The target is DNA polymerase III subunit chi from Sphaerotilaceae.

Target sequence: MTEVNFYTGVPDRQVYACRLLRKTQAAGLTVGIWGPMRLLERLDQTLWTFDPGEFLPHLLLRADTPAPLRERTPILLSDQLDALAGCQVLLNFEPGVPPGLERFERVLELVSTDAEQVAAGRGRFKAYKALGLTLNHHVMSA

Starting minibinder: MIKIVRKEIESKGLNLLIEVLFDFDEGKALWQVINLKTVMAIDGGSPVPLKTFKSIFRKHASHPKAQKSVKVIKEIVDEVLGPN

This is the structural model for those sequences.
């Protein structure tokens, strides 16, 4: 049964995403990151530069991405949710509940202090609760 | 033209395959560092333009804590693309 982890009060969703990805990668879990392409392109750049001494193995999926590279990469970014269906964990950057989320073992939610993100996050939280999913809520301190 | 350079290294008790692909037709490069036991990448990134790829590895290989794989990739980049 899919578990949902909410992280609220996050000052910078992209910086915190890099920290979560390091934890999930250390745990040996595969992660799909679903969101708008413009956000994914910015995150892709951040993943290259997050720590000058360390990289995270990642791949922003394109139509021409070779299957062996995709299959070997534990962190995949795509604006096409179906392309991420083989991943164990989904990191959601879309404002709505991911359709077919039962395909994933875990969904990660990051909510900043931005009012629009808070409102959308509350909507997703209520929807997950109505689905009877296990919700773990983490309030971030600065 | 596509050029692939592969090197095997041992680092921190792991047997690793470094794979760098240079796509001169598209002007891009990509890389992975693969754990040979699990056949999963432990490092890598999205394809980037050749000049960006060269700049990234020059910068990262000079870092005091640079991984062995990063230093090997910088050597590969210098061999294939030139050091400047």
């Amino acid at each position: 049964m899919t578990e949902v982890n909410f992280y609220t009060g996050v000052p910078d969703r992209q910086v915190y995403a890099c920290r979560l990805l390091r934890k999930t990668q250390a745990a040996g879990l595969t992660v799909g990151i679903w969101g708008p392409m413009r956000l994914l392109e910015r995150l892709d750049q951040t993943l290259w530069t997050f720590d000058p001494g360390e990289f995270l193995p990642h791949l922003l999926l394109r139509a021409d991405t070779p299957a062996p590279l995709r299959e070997r990469t534990p962190i995949l970014l795509s604006d096409q949710l179906d392309a991420l269906a083989g991943c164990q964990v989904l990191l959601n950057f879309e404002p709505g509940v991911p359709p077919g989320l039962e395909r994933f073992e875990r969904v990660l939610e990051l909510v900043s202090t931005d009012a629009e993100q808070v409102a959308a996050g509350r909507g997703r939280f209520k929807a997950y609760k109505a689905l009877g999913l296990t919700l773990n809520h983490h309030v971030m301190s600065a | 033209m596509i050029k692939i350079v592969r090197k095997e290294i041992e680092s921190k008790g792991l047997n690793l395959l470094i794979e760098v692909l240079f796509d001169f037709d598209e002007g891009k490069a990509l890389w992975q560092v693969i754990n040979l036991k699990t056949v999963m990448a432990i490092d890598g990134g999205s394809p980037v333009p050749l000049k960006t790829f060269k700049s990234i590895f020059r910068k990262h290989a000079s870092h005091p804590k640079a991984q062995k794989s990063v230093k090997v990739i910088k050597e590969i980049v210098d061999e294939v693309l030139g050091p400047n």

All structures and binding changes here are computed predictions, not measurements.

## Candidate 1: position 56

Taken on its own, aspartate in place of the binder's Ile56 is predicted to disfavor binding strongly against the starting design, our reference. Ile56, in the first helix, rests against target Trp48 and Phe55. With aspartate, no reliable complex is modelled, probably because burying a charge against aromatic rings is costly.

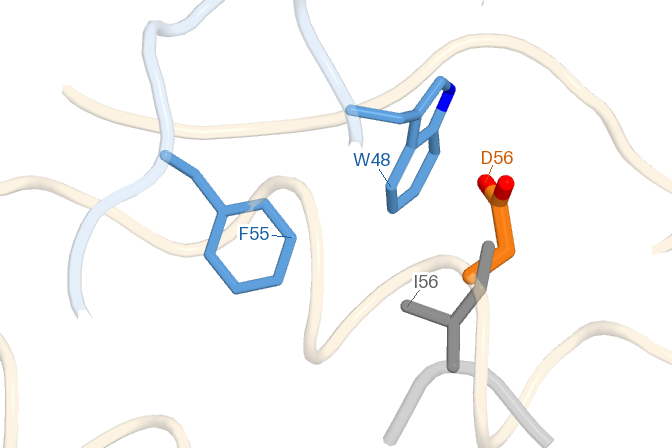
Aspartate (orange) in place of Ile56 (gray), overlaid on the reference pose beside target Trp48 and Phe55 (blue). Here and below, any dashes link polar atoms that lie close in one sampled model; the description keeps to bonds found in a majority of the models.

## Candidate 2: positions 41 and 57

The predicted effect of glutamate in place of Ala41 and proline in place of Phe57 is strongly negative. Ala41, in the fourth strand, pairs its backbone with that of target Arg72, while Phe57 grazes target Trp48. The binder's placement becomes uncertain. Proline may disrupt the first helix, though either substitution could be responsible.

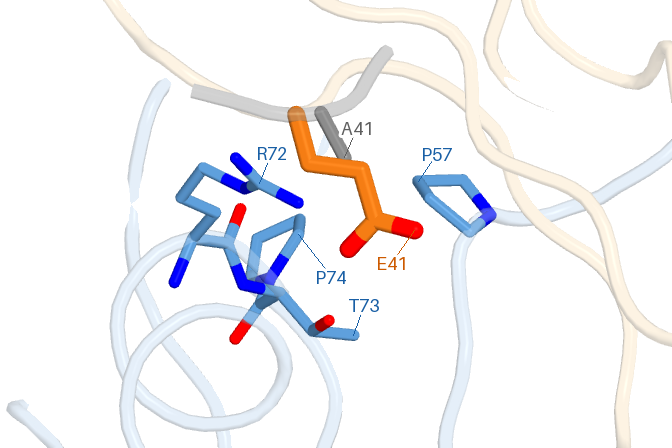
Glutamate in place of Ala41, overlaid on the reference pose near target Arg72, Thr73 and Pro74.

## Candidate 3: positions 19 and 44

Carrying tryptophan in place of Glu19 and isoleucine in place of Gly44, the modelled complex appears far less stable than the reference. Glu19 forms a salt bridge with target Arg72, and Gly44 skims target Leu56, Pro57 and His58. No dependable pose remains, perhaps through the lost charge or crowding by branched isoleucine.

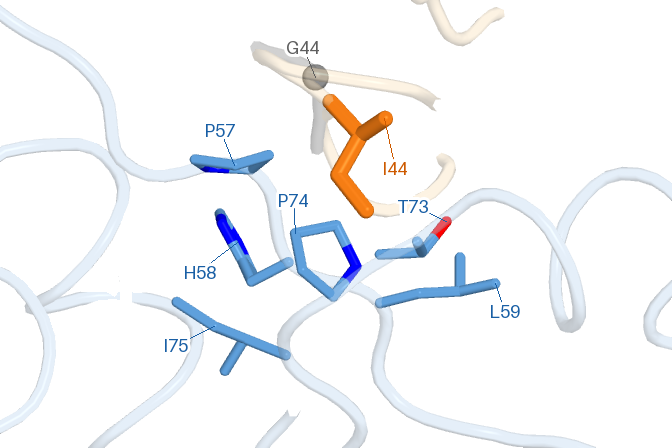
Isoleucine in place of Gly44, overlaid on the reference pose near target Pro57, His58 and Thr73.

## Candidate 4: position 57

With tryptophan in place of Phe57, predicted binding is weaker than in the reference. Phenylalanine only brushes target Trp48, and the variant cannot be placed with confidence. The larger ring may fit poorly beside the first helix.

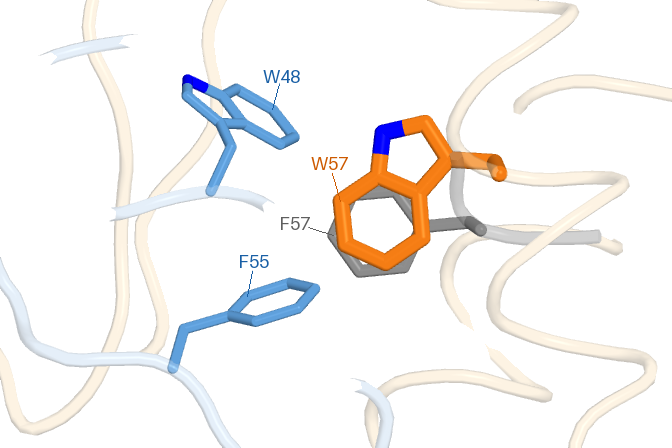
Tryptophan in place of Phe57, with target Trp48 and Phe55.

## Candidate 5: positions 42 and 47

The computed verdict on lysine in place of Ile42 and isoleucine in place of Pro47 is worsened binding. Ile42 lightly touches target Gln25 and Pro57, as the loop residue Pro47 does target Leu59. Such marginal contacts do not explain why the pose becomes uncertain.

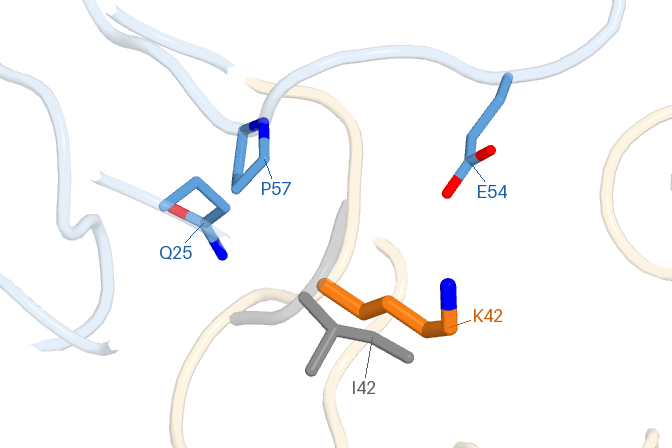
Lysine in place of Ile42, with target Gln25, Glu54 and Pro57.

## Candidate 6: positions 46 and 57

Taken together, aspartate in place of Ser46 and isoleucine in place of Phe57 are predicted to disfavor binding strongly. From its loop, Ser46 hydrogen-bonds to target Asp44 and the backbone of His58 and Leu60, whereas Phe57 scarcely reaches the target. No convincing complex emerges. Repulsion between the two aspartates is plausible but is not tested alone.

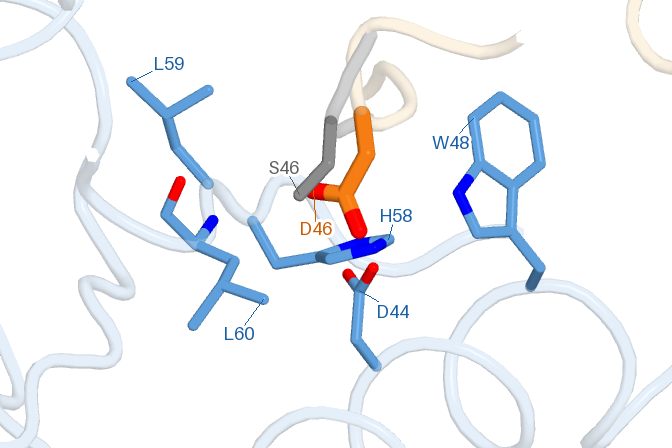
Aspartate in place of Ser46, overlaid on the reference pose near target Asp44, His58 and Leu60.

## Candidate 7: position 42

The predicted effect of valine in place of Ile42 is about neutral. Both side chains sit at the edge of target Gln25 and Pro57, so isoleucine's extra carbon seems to add little. The starting design remains the reference.

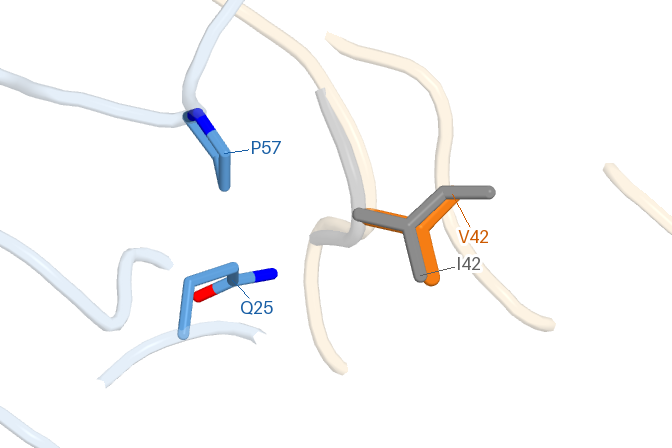
Valine in place of Ile42, with target Gln25 and Pro57.

## Candidate 8: positions 40, 42 and 60

Carrying tryptophan in place of both Met40 and Ile42, and tyrosine in place of His60, the modelled complex appears far less stable. In the reference, Met40 lies against target Arg72 and Pro74, while His60 meets target Pro52 and Phe55 and bonds to the Pro52 backbone. The variant has no trustworthy pose, possibly because the bulkier rings overfill the interface.

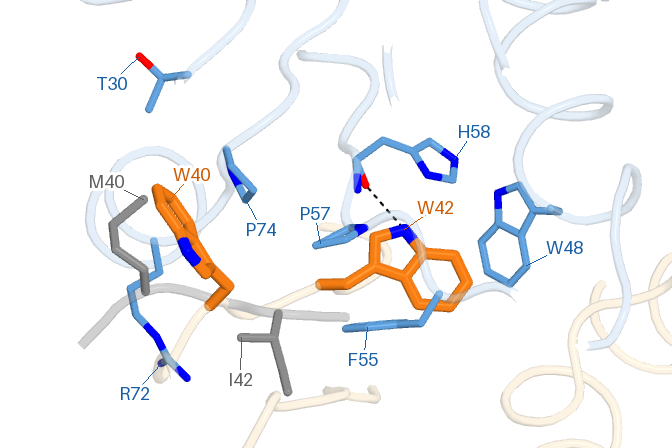
Tryptophans in place of Met40 and Ile42, with target Phe55, Pro57, Arg72 and Pro74.

## Candidate 9: position 43

With glutamine in place of Asp43, predicted binding is far stronger, and this candidate becomes the reference. This fourth-strand position keeps its contact with target Phe55 and now hydrogen-bonds to the backbone of Gly53 and Glu54. Glutamine probably helps by reaching farther, donating hydrogen bonds and removing a negative charge near target Glu54. Binder Gly44 and Gln67 also gain bonds to the target backbone, while His60 loses one.

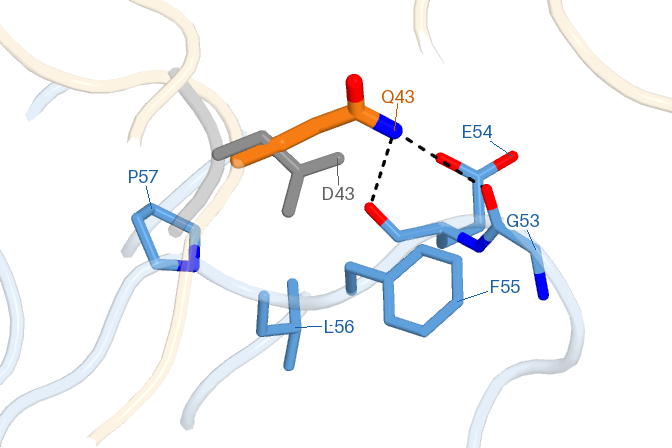
Glutamine in place of Asp43, with target Gly53, Glu54 and Phe55.

## Candidate 10: position 57

The computed verdict on isoleucine in place of Phe57 is worsened binding. Either residue contacts target Phe55, but binder Gly44 and Gln67 lose their new bonds as His60 gains others to target Trp48 and Gly53. The cost may come from this rearrangement.

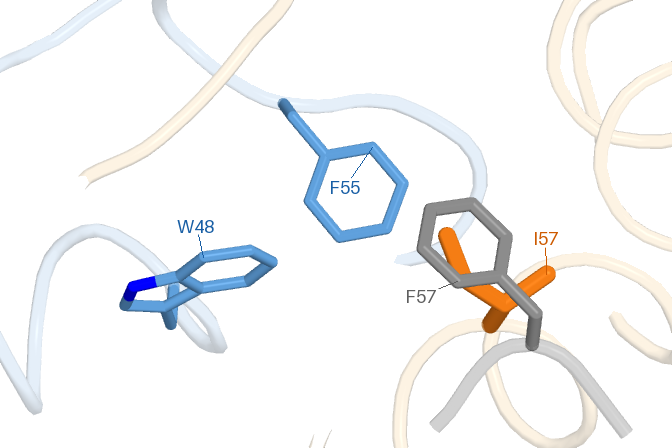
Isoleucine in place of Phe57, with target Trp48 and Phe55.

## Candidate 11: positions 48 and 67

Taken together, leucine in place of Val48 and proline in place of Gln67, both in loops, are predicted to disfavor binding. Leucine preserves valine's contact with target Trp48. Proline gives up glutamine's hydrogen bonds to target Gly53 and Glu54, which may contribute to the decline.

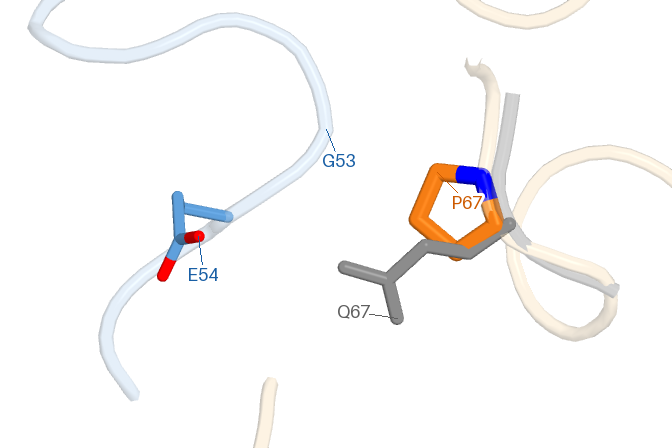
Proline in place of Gln67, with target Gly53 and Glu54.

## Candidate 12: positions 19, 47 and 56

The predicted effect of leucine in place of Glu19, isoleucine in place of Pro47 and valine in place of Ile56 is strongly negative. Leucine cannot form the salt bridge with target Arg72, the loop loses proline's rigidity, and valine offers target Trp48 and Phe55 less surface. Any of these might account for the unsettled pose.

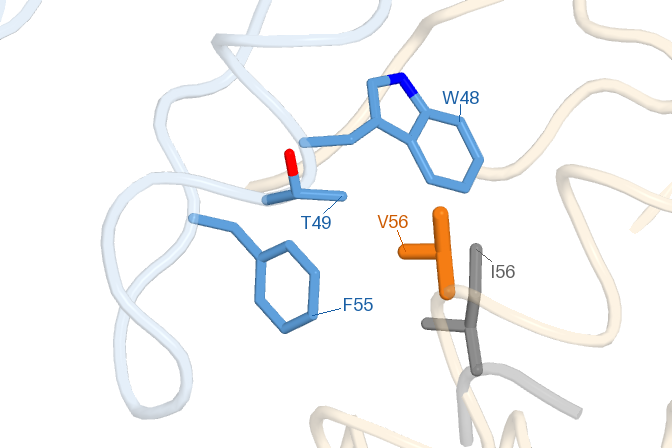
Valine in place of Ile56, with target Trp48, Thr49 and Phe55.

## Candidate 13: positions 31, 44 and 60

Carrying leucine in place of Trp31 and phenylalanine in place of both Gly44 and His60, the modelled complex appears far less stable. All three original residues engage target Phe55, Gly44 through its backbone, and Trp31 also meets target Trp48. Reshaping so much around one ring may be why no reliable pose survives.

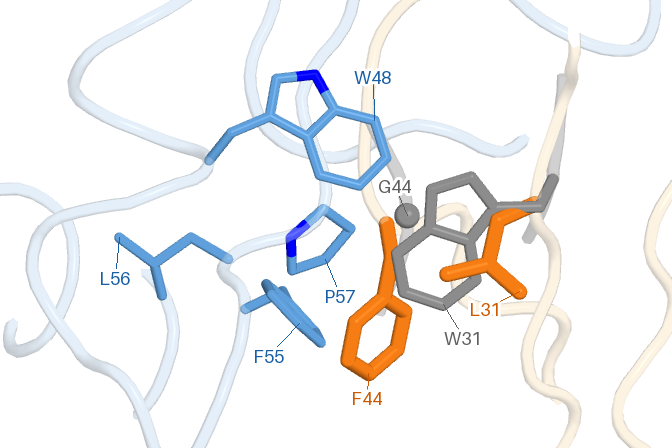
Phenylalanine in place of Gly44 and leucine in place of Trp31, with target Trp48, Phe55 and Pro57.

## Candidate 14: positions 28 and 46

With aspartate in place of Lys28 and tyrosine in place of Ser46, predicted binding is far weaker. Lys28 sits near the like charge of target Arg62, so reversing it looks favorable, yet the pose becomes doubtful. Tyrosine is probably too large for serine's hydrogen-bonding site.

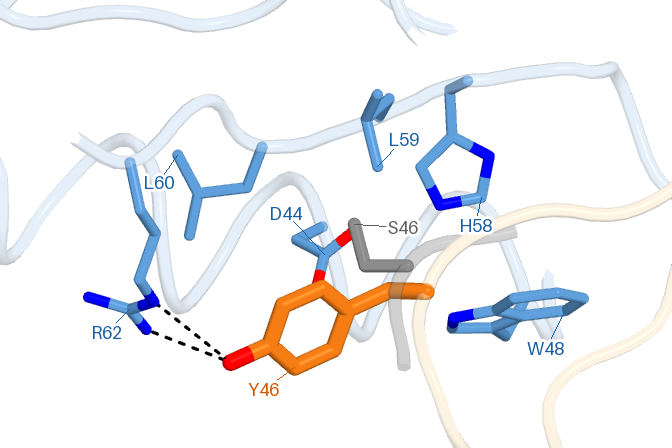
Tyrosine in place of Ser46, with target Asp44, His58, Leu60 and Arg62.

## Candidate 15: positions 40 and 46

The computed verdict on tyrosine in place of Met40 and leucine in place of Ser46 is greatly worsened binding. Leucine has no hydroxyl to offer target Asp44, and tyrosine may conform less well than methionine to target Arg72 and Pro74. The binder finds no clear placement.

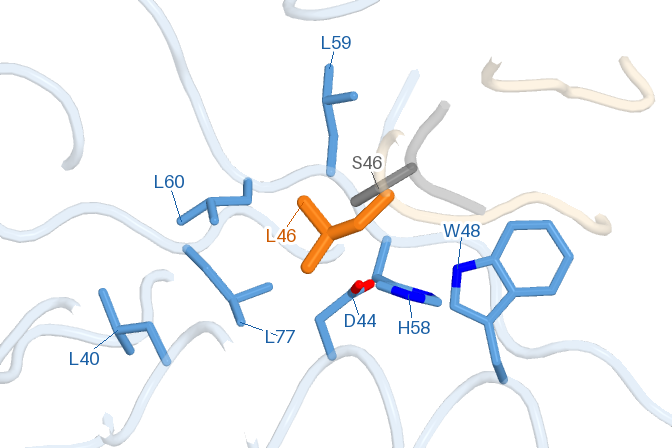
Leucine in place of Ser46, with target Asp44, Trp48, His58 and Leu60.

## Candidate 16: positions 44, 48 and 60

Taken together, isoleucine in place of Gly44, phenylalanine in place of Val48 and arginine in place of His60 are predicted to disfavor binding strongly. Between them, the originals contact target Trp48, Pro52 and Phe55. Each replacement is larger, so crowding could explain the lack of a credible complex.

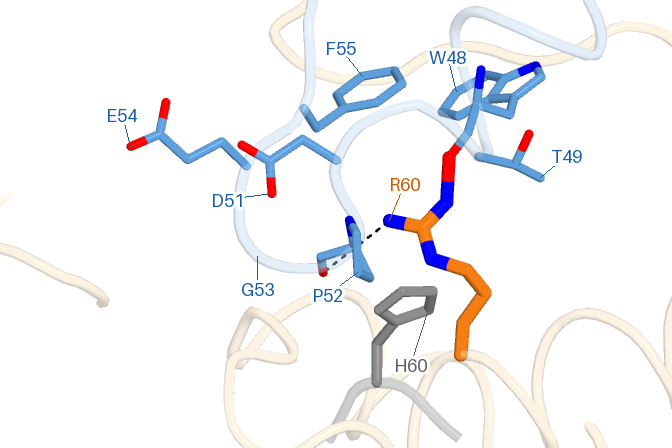
Arginine in place of His60, with target Trp48, Asp51, Pro52 and Phe55.

## Candidate 17: positions 31, 39 and 67

The predicted effect of proline in place of Trp31, asparagine in place of Val39 and proline in place of Gln67 is positive, and all three enter the reference. Pro31, in the third strand, still contacts target Trp48 and Phe55. Asn39 engages target Arg72 more fully than valine does, and Pro67 leans on target Glu54 without hydrogen bonding.

Binder Gly44 moves its backbone bond from target Phe55 to His58. Binder Phe57 and His60 gain contact with target Trp48, while Ile56 and Val70 leave Phe55. This suggests a reseated binder, with no single substitution creditable.

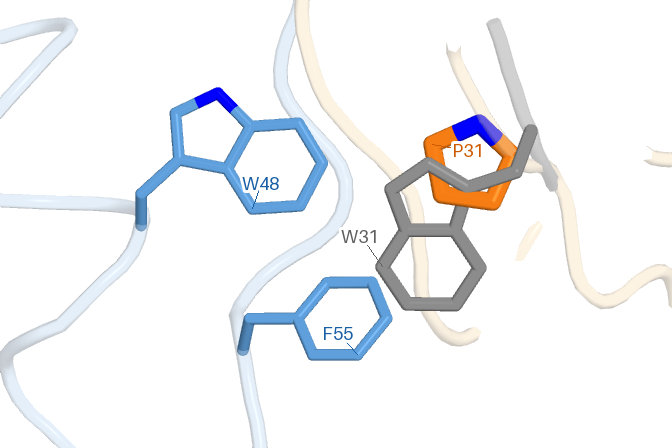
Proline in place of Trp31, with target Trp48 and Phe55.

## Candidate 18: positions 44 and 57

Carrying lysine in place of Gly44 and isoleucine in place of Phe57, the modelled complex appears more stable, and both are kept. Lys44 runs along target Pro57 and Thr73, pairs backbones with His58, and hydrogen-bonds to Thr73 and the backbone of Leu69 and Glu71. Ile57 retains target Phe55 but releases Trp48, which binder Phe53 now contacts. Binder Glu19 loses its salt bridge, and Gln32 its contacts with target Leu69 and Thr73.

Lysine's slender chain and bond-donating tip are the likelier source of the gain, since Ile57 alone is unfavorable in an earlier background, but lysine is never tested separately.

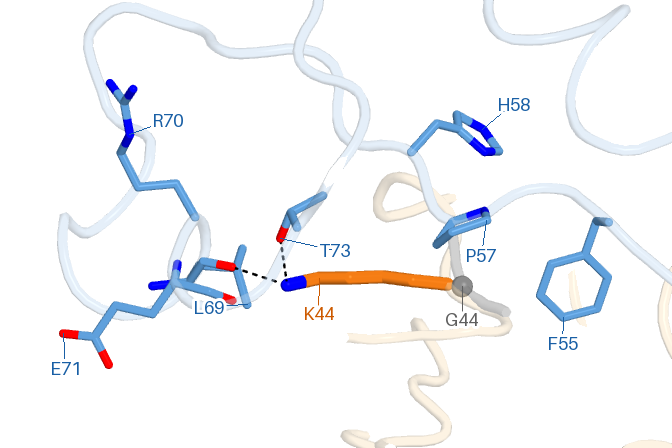
Lysine in place of Gly44, with target Pro57, His58, Leu69, Glu71 and Thr73.

## What the predictions favor

Candidate 18 is the best overall, with far stronger predicted binding than the start. It carries Pro31, Asn39, Gln43, Lys44, Ile57 and Pro67.

Final sequence: MIKIVRKEIESKGLNLLIEVLFDFDEGKALPQVINLKTNMAIQKGSPVPLKTFKSIIRKHASHPKAPKSVKVIKEIVDEVLGPN

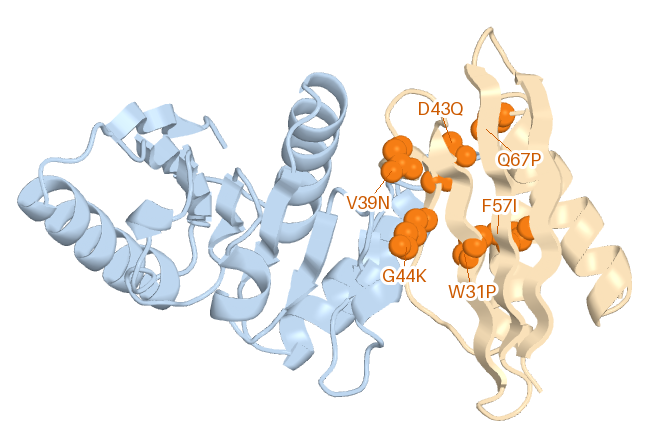
The final complex, with the target pale blue, the binder pale orange and side chains that differ from the start as orange spheres.

The predictions favor nonpolar cover for target Trp48 and Phe55, supplied by binder positions 31, 48, 53, 56 and 57. Aspartate at 56 is strongly disfavored, and neither tryptophan nor isoleucine at 57 helps alone. A second patch, around target Arg72, takes packing from binder Ile34, Asn39 and Met40 and backbone pairing from Ala41. The salt bridge there appears dispensable in the final design.

Around these patches, the predictions favor hydrogen-bond donors. Glutamine over aspartate at binder position 43 is the only gain isolated to one substitution. Position 44 accommodates flexible lysine, whereas candidates with isoleucine or phenylalanine there fare badly. Small, polar Ser46 and His60 are best kept, since every candidate replacing either is predicted to bind far more weakly, although always with other substitutions present.